A binder at this site had to cover exposed nonpolar side chains while accommodating the lysines and other polar groups that lay among them. The target was a stress-response A/B barrel domain-containing protein from Peptostreptococcus, and the site spanned helices and neighbouring strands. All structures and binding changes here came from computational prediction, with nothing measured at the bench.

Target sequence: MQHIVMLKFDKKQDESTLGPIVSSIYDQLRDEYKVIDSYKYHTNCLDLDPNMDLVIFVNIPKGQELSKYIKHPRHVDFLNKMKEIGLASKAAIDIEI

Starting minibinder, 92 residues: QHPIIASLGGYDAADQNFLEDLSLKLVQKVEKIIEDNKGDAEKVADKMIELFANAANDPDYTKHADALDDLIEALFDKAEKKLGVSLSKFLF

A model of the two together, with the target as the first chain:
């Protein structure tokens, strides 16, 4: 299963802010805690008002509950960091792959 | 003993003592968050996220990672039960 989330902030955030936060936490989730198989992220490249600022694709291990990732302390820390820098809106979808 | 602590069986004695102390502290804080923010599930979730993020950055977390993971999940479930609403929409 793949969990896909898009985030938008009160003030536009770019790669220099978002990249270090995402990579440091999601590398740990993948390598240290093994609650995700892999991830990738992209920051928005066009300055259009409806666009989100960040998309994260998270591959969940086969047979693992999404809650193991979602409620993991490092992911809770990620959520707190996003709120601290001004998270304004979010959207998510879970897909089979 | 708190019901949440009882659900954490399978840990050794040193981990059990740490988990018991941490559980009591976190349960009391979660109960206060719920009481202080009744009717505002988003604010309860925000305060719990902040509380658990601080716990996750505690140096002792790496020694007890599996136990803290289980405790955080149990406390979100406890809050949802007390509020009568799901908090899942605030966890992404």
């Amino acid at each position: 299963m793949q969990h896909i989330v898009m985030l938008k902030f009160d003030k536009k955030q770019d790669e220099s802010t978002l990249g270090p936060i995402v990579s440091s936490i999601y590398d740990q989730l993948r390598d240290e805690y093994k609650v995700i198989d892999s991830y990738k992220y992209h920051t928005n490249c066009l300055d259009l008002d409806p666009n989100m600022d960040l998309v994260i694709f998270v591959n969940i291990p086969k047979g693992q509950e999404l809650s193991k990732y979602i409620k993991h302390p490092r992911h809770v820390d990620f959520l707190n960091k996003m709120k601290e820098i001004g998270l304004a809106s979010k959207a998510a979808i879970d897909i089979e792959i | 003993q708190h019901p949440i602590i009882a659900s954490l069986g399978g840990y050794d004695a040193a981990d059990q003592n740490f988990l018991e102390d941490l559980s009591l502290k976190l349960v009391q804080k979660v109960e206060k968050i719920i009481e202080d923010n009744k009717g505002d599930a988003e604010k309860v979730a925000d305060k719990m996220i902040e509380l658990f993020a601080n716990a996750a950055n505690d140096p002792d977390y790496t020694k007890h990672a599996d136990a803290l993971d289980d405790l955080i999940e149990a406390l979100f479930d406890k809050a949802e039960k007390k509020l009568g609403v799901s908090l899942s929409k605030f966890l992404f």

Each mutant was built on the best design so far, the incumbent, and compared with it. Substitutions were always in the binder.

The first mutant combined Q1V, N57K and E73D. Binder Q1 had no steady contact, N57 in helix 3 hydrogen-bonded to target R74 and D77, and E73 in helix 5 hydrogen-bonded to target S67 and lay against K71. Predicted binding was much weaker. The complex could not be modelled with confidence. A lysine near the target's arginine or a shortened acid may have been responsible, but their effects were not separated.

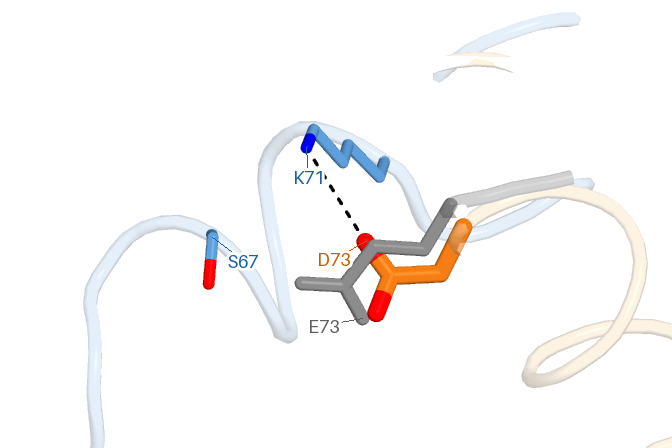
E73D beside target S67 and K71, with the old side chain gray, the new one orange and target residues blue. In every panel, a dashed line is a polar contact in that particular model; the text counts only contacts that most of the models share.

D69A replaced a helix 5 aspartate that rested on target P73. It was predicted to strengthen binding greatly, and the mutant became the incumbent. Alanine kept the proline contact, while binder A56 gained a backbone hydrogen bond to target R74 and binder A65 reached target Y33. In this background, removing a charge beside the nonpolar ring may have let the helices settle closer.

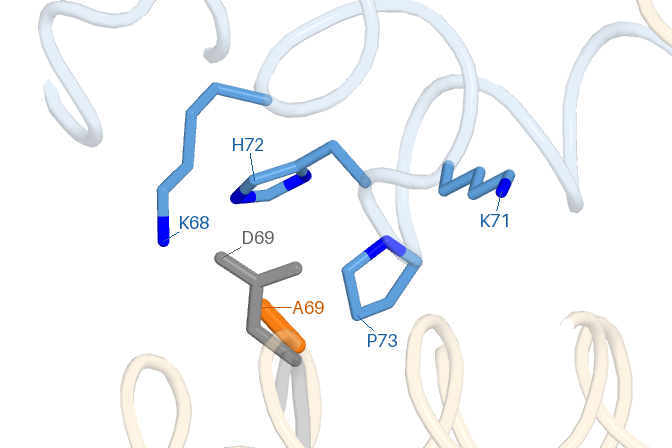
D69A with target K68, K71, H72 and P73.

A56S, N57K and E73T came together. Binder A56 had touched target P73 and bonded to R74, binder N57 had bonded to target R74 and D77, and binder E73 had engaged target S67 and K71. The mutant was far inferior by the score. Neither S56 nor K57 held a steady contact, and T73 retained only target K71. The lost hydrogen bonds were a plausible cause, though no single substitution could be blamed.

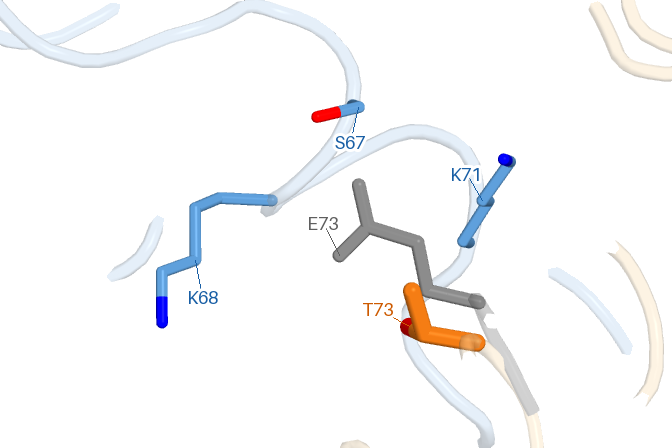
E73T with target S67, K68 and K71.

I72Y put an aromatic ring in place of a helix 5 isoleucine that sat against target P73. This was expected to be a much weaker binder. Tyrosine still met the proline, and binder A69 added target H72, so the contacts alone did not explain the drop. The ring may have been too bulky for the space.

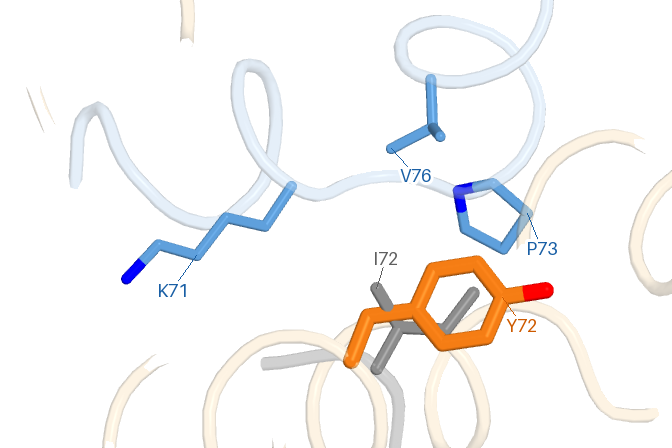
I72Y with target K71, P73 and V76.

A53N altered a helix 3 alanine tucked against target D77 and N80. The substitution was predicted to be very harmful. No reliable bound arrangement emerged, suggesting that asparagine fitted poorly in this close approach despite having polar partners nearby.

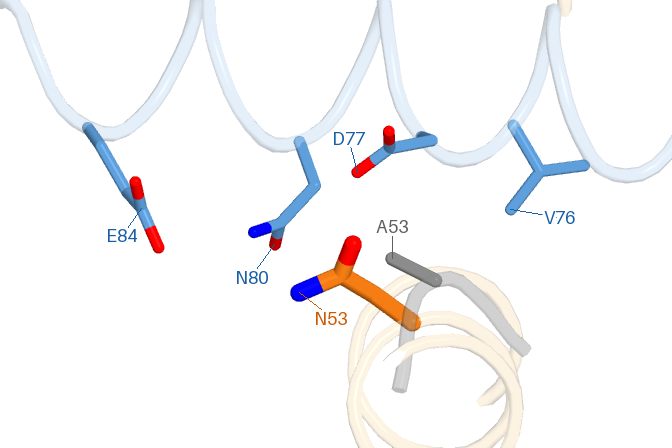
A53N with target V76, D77, N80 and E84.

E50K reversed the charge of a helix 3 residue that only grazed target N80. Predicted binding was essentially unchanged, and glutamate stayed. Lysine made the same marginal contact, probably too peripheral for its charge to matter.

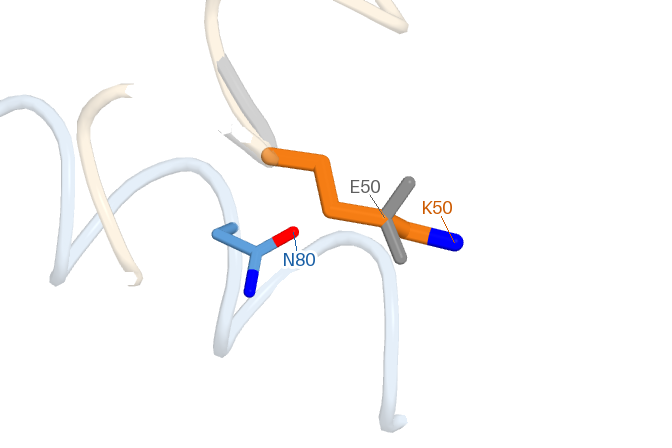
E50K with target N80.

I49M exchanged a helix 3 isoleucine that lay across target V76, L79 and N80. It was predicted to weaken binding. Methionine kept the valine and leucine contacts but not the asparagine. Its flexible, unbranched chain may have fitted this nonpolar patch less snugly.

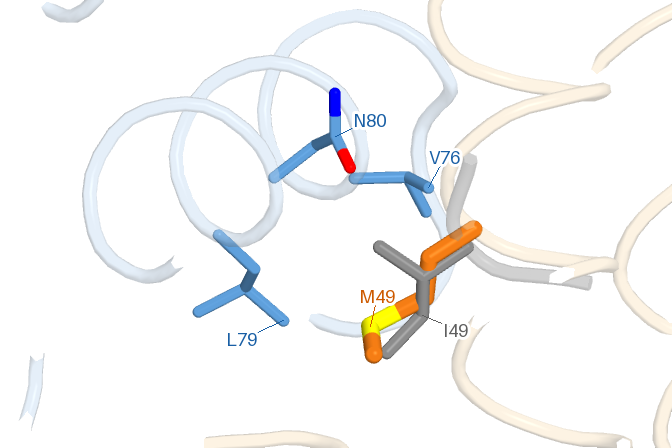
I49M with target V76, L79 and N80.

The next mutant carried A69M, F76H and L91V. Binder A69 had touched target P73, while F76 in helix 5 and L91 in the binder's tail had both leaned on target K71. Predicted binding was far weaker, and the binder could not be placed reliably. Crowding at the proline or poorer nonpolar cover of the lysine's hydrocarbon stem could each have contributed.

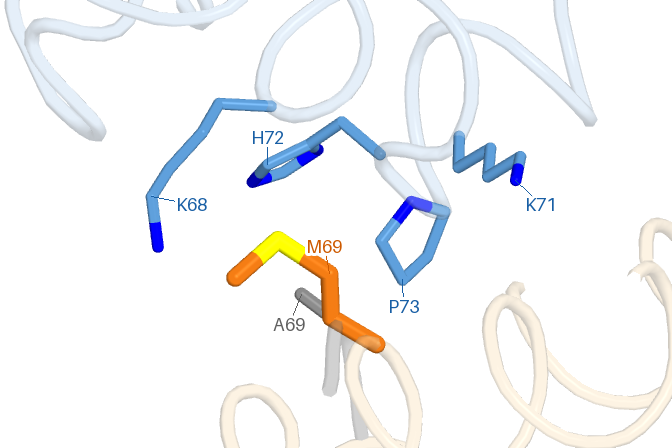
A69M with target K68, K71, H72 and P73.

I49F introduced a ring where isoleucine contacted target V76, L79 and N80. By the score, the mutant was markedly inferior. Phenylalanine touched target V76, L79 and K83, and the backbone hydrogen bond from binder A56 to target R74 disappeared. The larger side chain may have displaced helix 3.

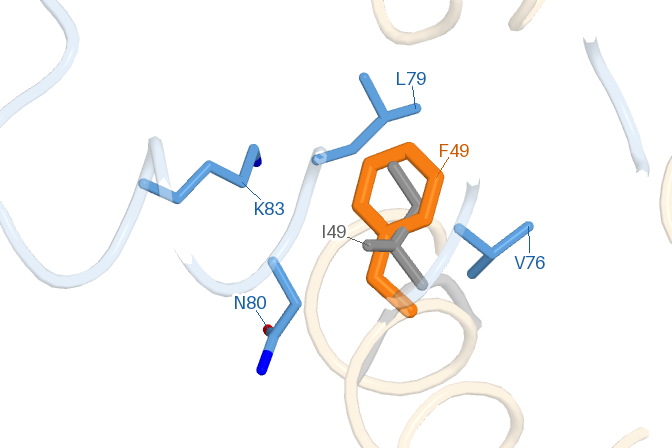
I49F with target V76, L79, N80 and K83.

I72V removed one carbon from the isoleucine facing target P73. Predicted binding was stronger, and valine was carried forward. It touched the same proline, with no new contact to account for the gain. Taken with the tyrosine result, this suggested a tight space better suited to a compact nonpolar residue.

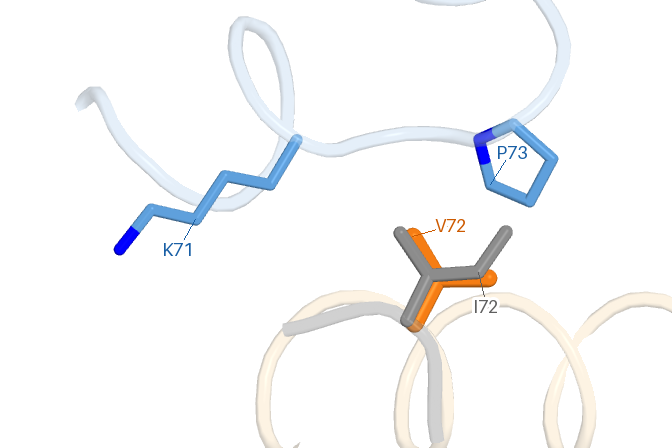
I72V with target K71 and P73.

A56W enlarged the alanine that met target P73 and made a backbone hydrogen bond to R74. The mutant was expected to be a weaker binder. Tryptophan spread over target Y33, H72, P73, R74 and D77, and binder E80 gained a salt bridge to target K71. However, binder positions 56 and 57 lost their hydrogen bonds to target R74, and binder F52 and A65 left target V76 and Y33, respectively. The indole seemed to gain its contacts at the expense of the surrounding fit.

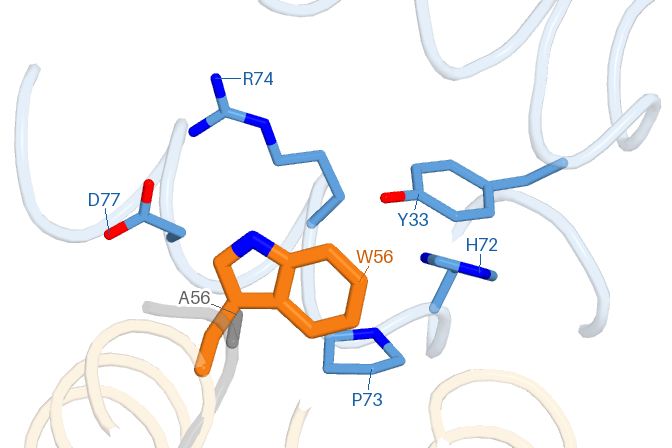
A56W with target Y33, H72, P73, R74 and D77.

S23G, A53S and A65M were tried as a set. Binder S23 in helix 2 had no steady contact, A53 lay against target D77 and N80, and A65 in helix 5 touched target Y33. The mutant was superior by the score and became the incumbent. S53 added hydrogen bonds to both of its target neighbours, and M65 covered target Y33, H72 and P73, although binder N57 lost its bond to target R74. Serine may have offered polarity in a space too small for asparagine, and methionine extra packing, but neither was tested alone.

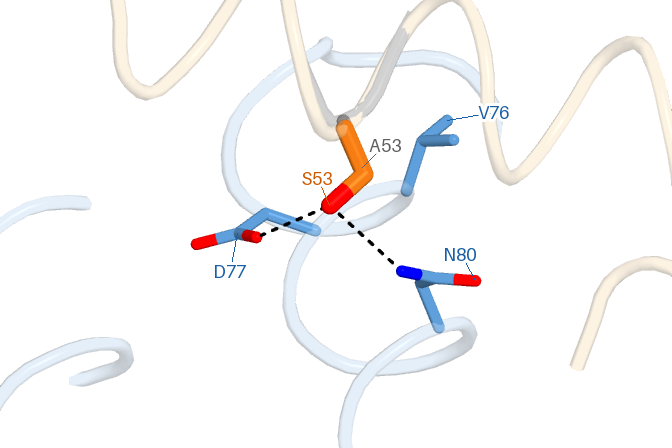
A53S with target V76, D77 and N80.

A69D restored the starting aspartate where alanine touched target P73. The substitution was predicted to be harmless but no improvement, so alanine remained. Aspartate now formed a salt bridge with target K68 and contacted H72 and P73, while binder E73 lost its own bridge to that lysine and binder F92 lost target V5. Trading one bridge for another may have balanced out. The large earlier advantage of alanine apparently depended on the surrounding binder sequence, which had since changed.

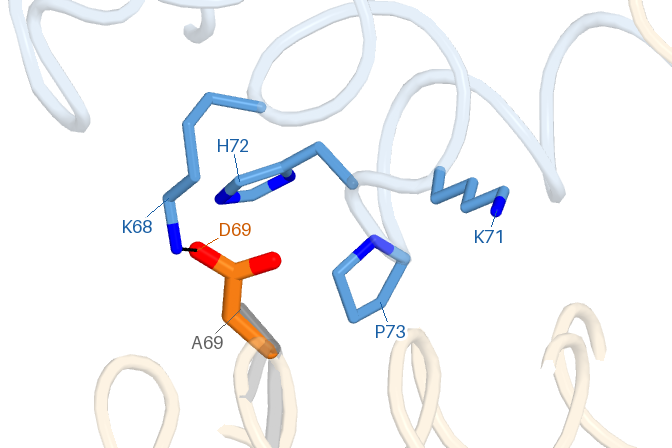
A69D with target K68, K71, H72 and P73.

Q28L changed a helix 2 glutamine with no steady target contact. Predicted binding stayed about level, and the incumbent was kept. Leucine made no steady contact either, consistent with a position away from the interface.

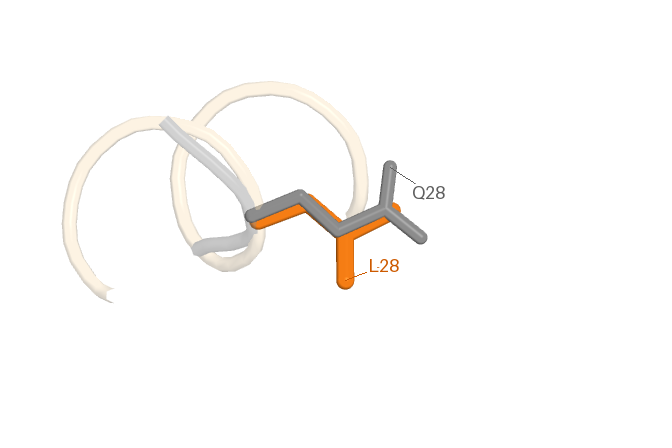
Q28L, with no target residue close enough to be drawn.

I49L moved the branch point of the side chain lying on target V76, L79 and N80. The mutant was comparable by the score and was not adopted. Leucine kept target V76 and L79, while binder D46 gained packing against target K83 and binder F92 lost target V5. Since leucine also gave up target N80, size and branching probably explained the methionine and phenylalanine results better than that lost contact did.

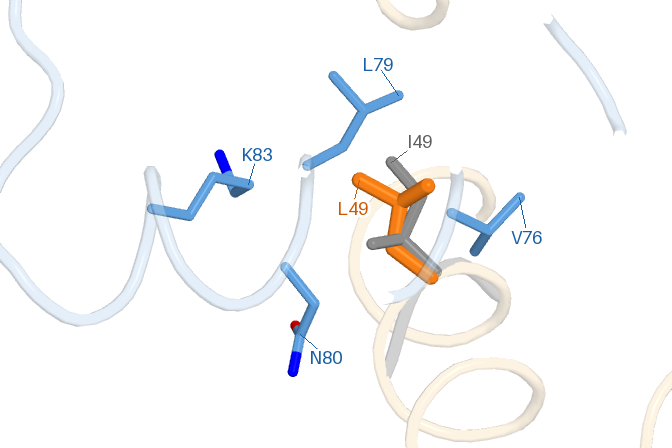
I49L with target V76, L79, N80 and K83.

Another mutant joined E50F, L68S and F92Y. Binder E50 had skimmed target N80, L68 in helix 5 had rested on target P73, and the terminal F92 had nestled among target V5, L7, L79, L87 and K90. Together they were predicted to be neutral, and none was retained. F50 remained marginal, and S68 only brushed the proline. Y92 kept the ring's contacts and added a backbone hydrogen bond to target H3, while binder N57 regained its bond to target R74. Small gains and losses may have cancelled.

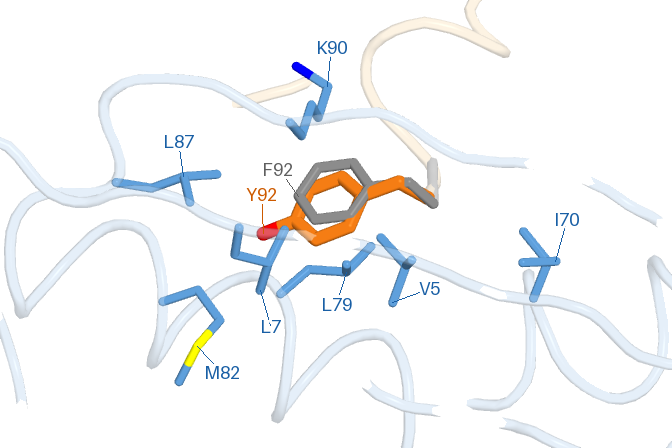
F92Y with target V5, L7, I70, L79, M82, L87 and K90.

The best design overall carried S23G, A53S, A65M, D69A and I72V. Its interface was modelled confidently, and its predicted binding was far stronger than that of the start.

Final sequence: QHPIIASLGGYDAADQNFLEDLGLKLVQKVEKIIEDNKGDAEKVADKMIELFSNAANDPDYTKHMDALADLVEALFDKAEKKLGVSLSKFLF

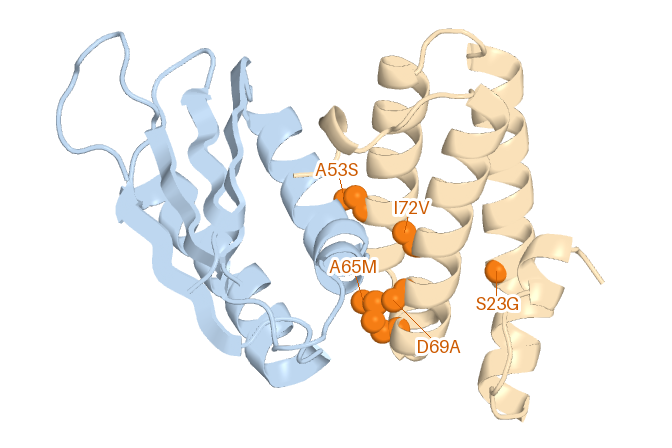
The whole final complex, with the target pale blue, the binder pale orange and side chains that differ from the start as orange spheres.

The predictions favored a close nonpolar fit around target P73, with alanine at binder 56, valine at 72 and alanine at 69, where aspartate was tolerated in only one of two backgrounds. They also favored isoleucine or leucine at binder 49, against target V76 and L79. Serine at binder 53 and methionine at 65 were favored as part of a set. An aromatic ring at binder 92 covered the target's strand residues, while binder F76 and L91 lay along target K71.

Around this core, the favored design kept polar partners: binder N57 for target D77, binder E73 for target S67 and K68, binder D77 for target K71, and binder D46 for target K83. The predictions disfavored aromatic bulk at binder 49, 56 and 72, methionine at 49, asparagine at 53, and the combinations that replaced N57 and E73 or A69, F76 and L91.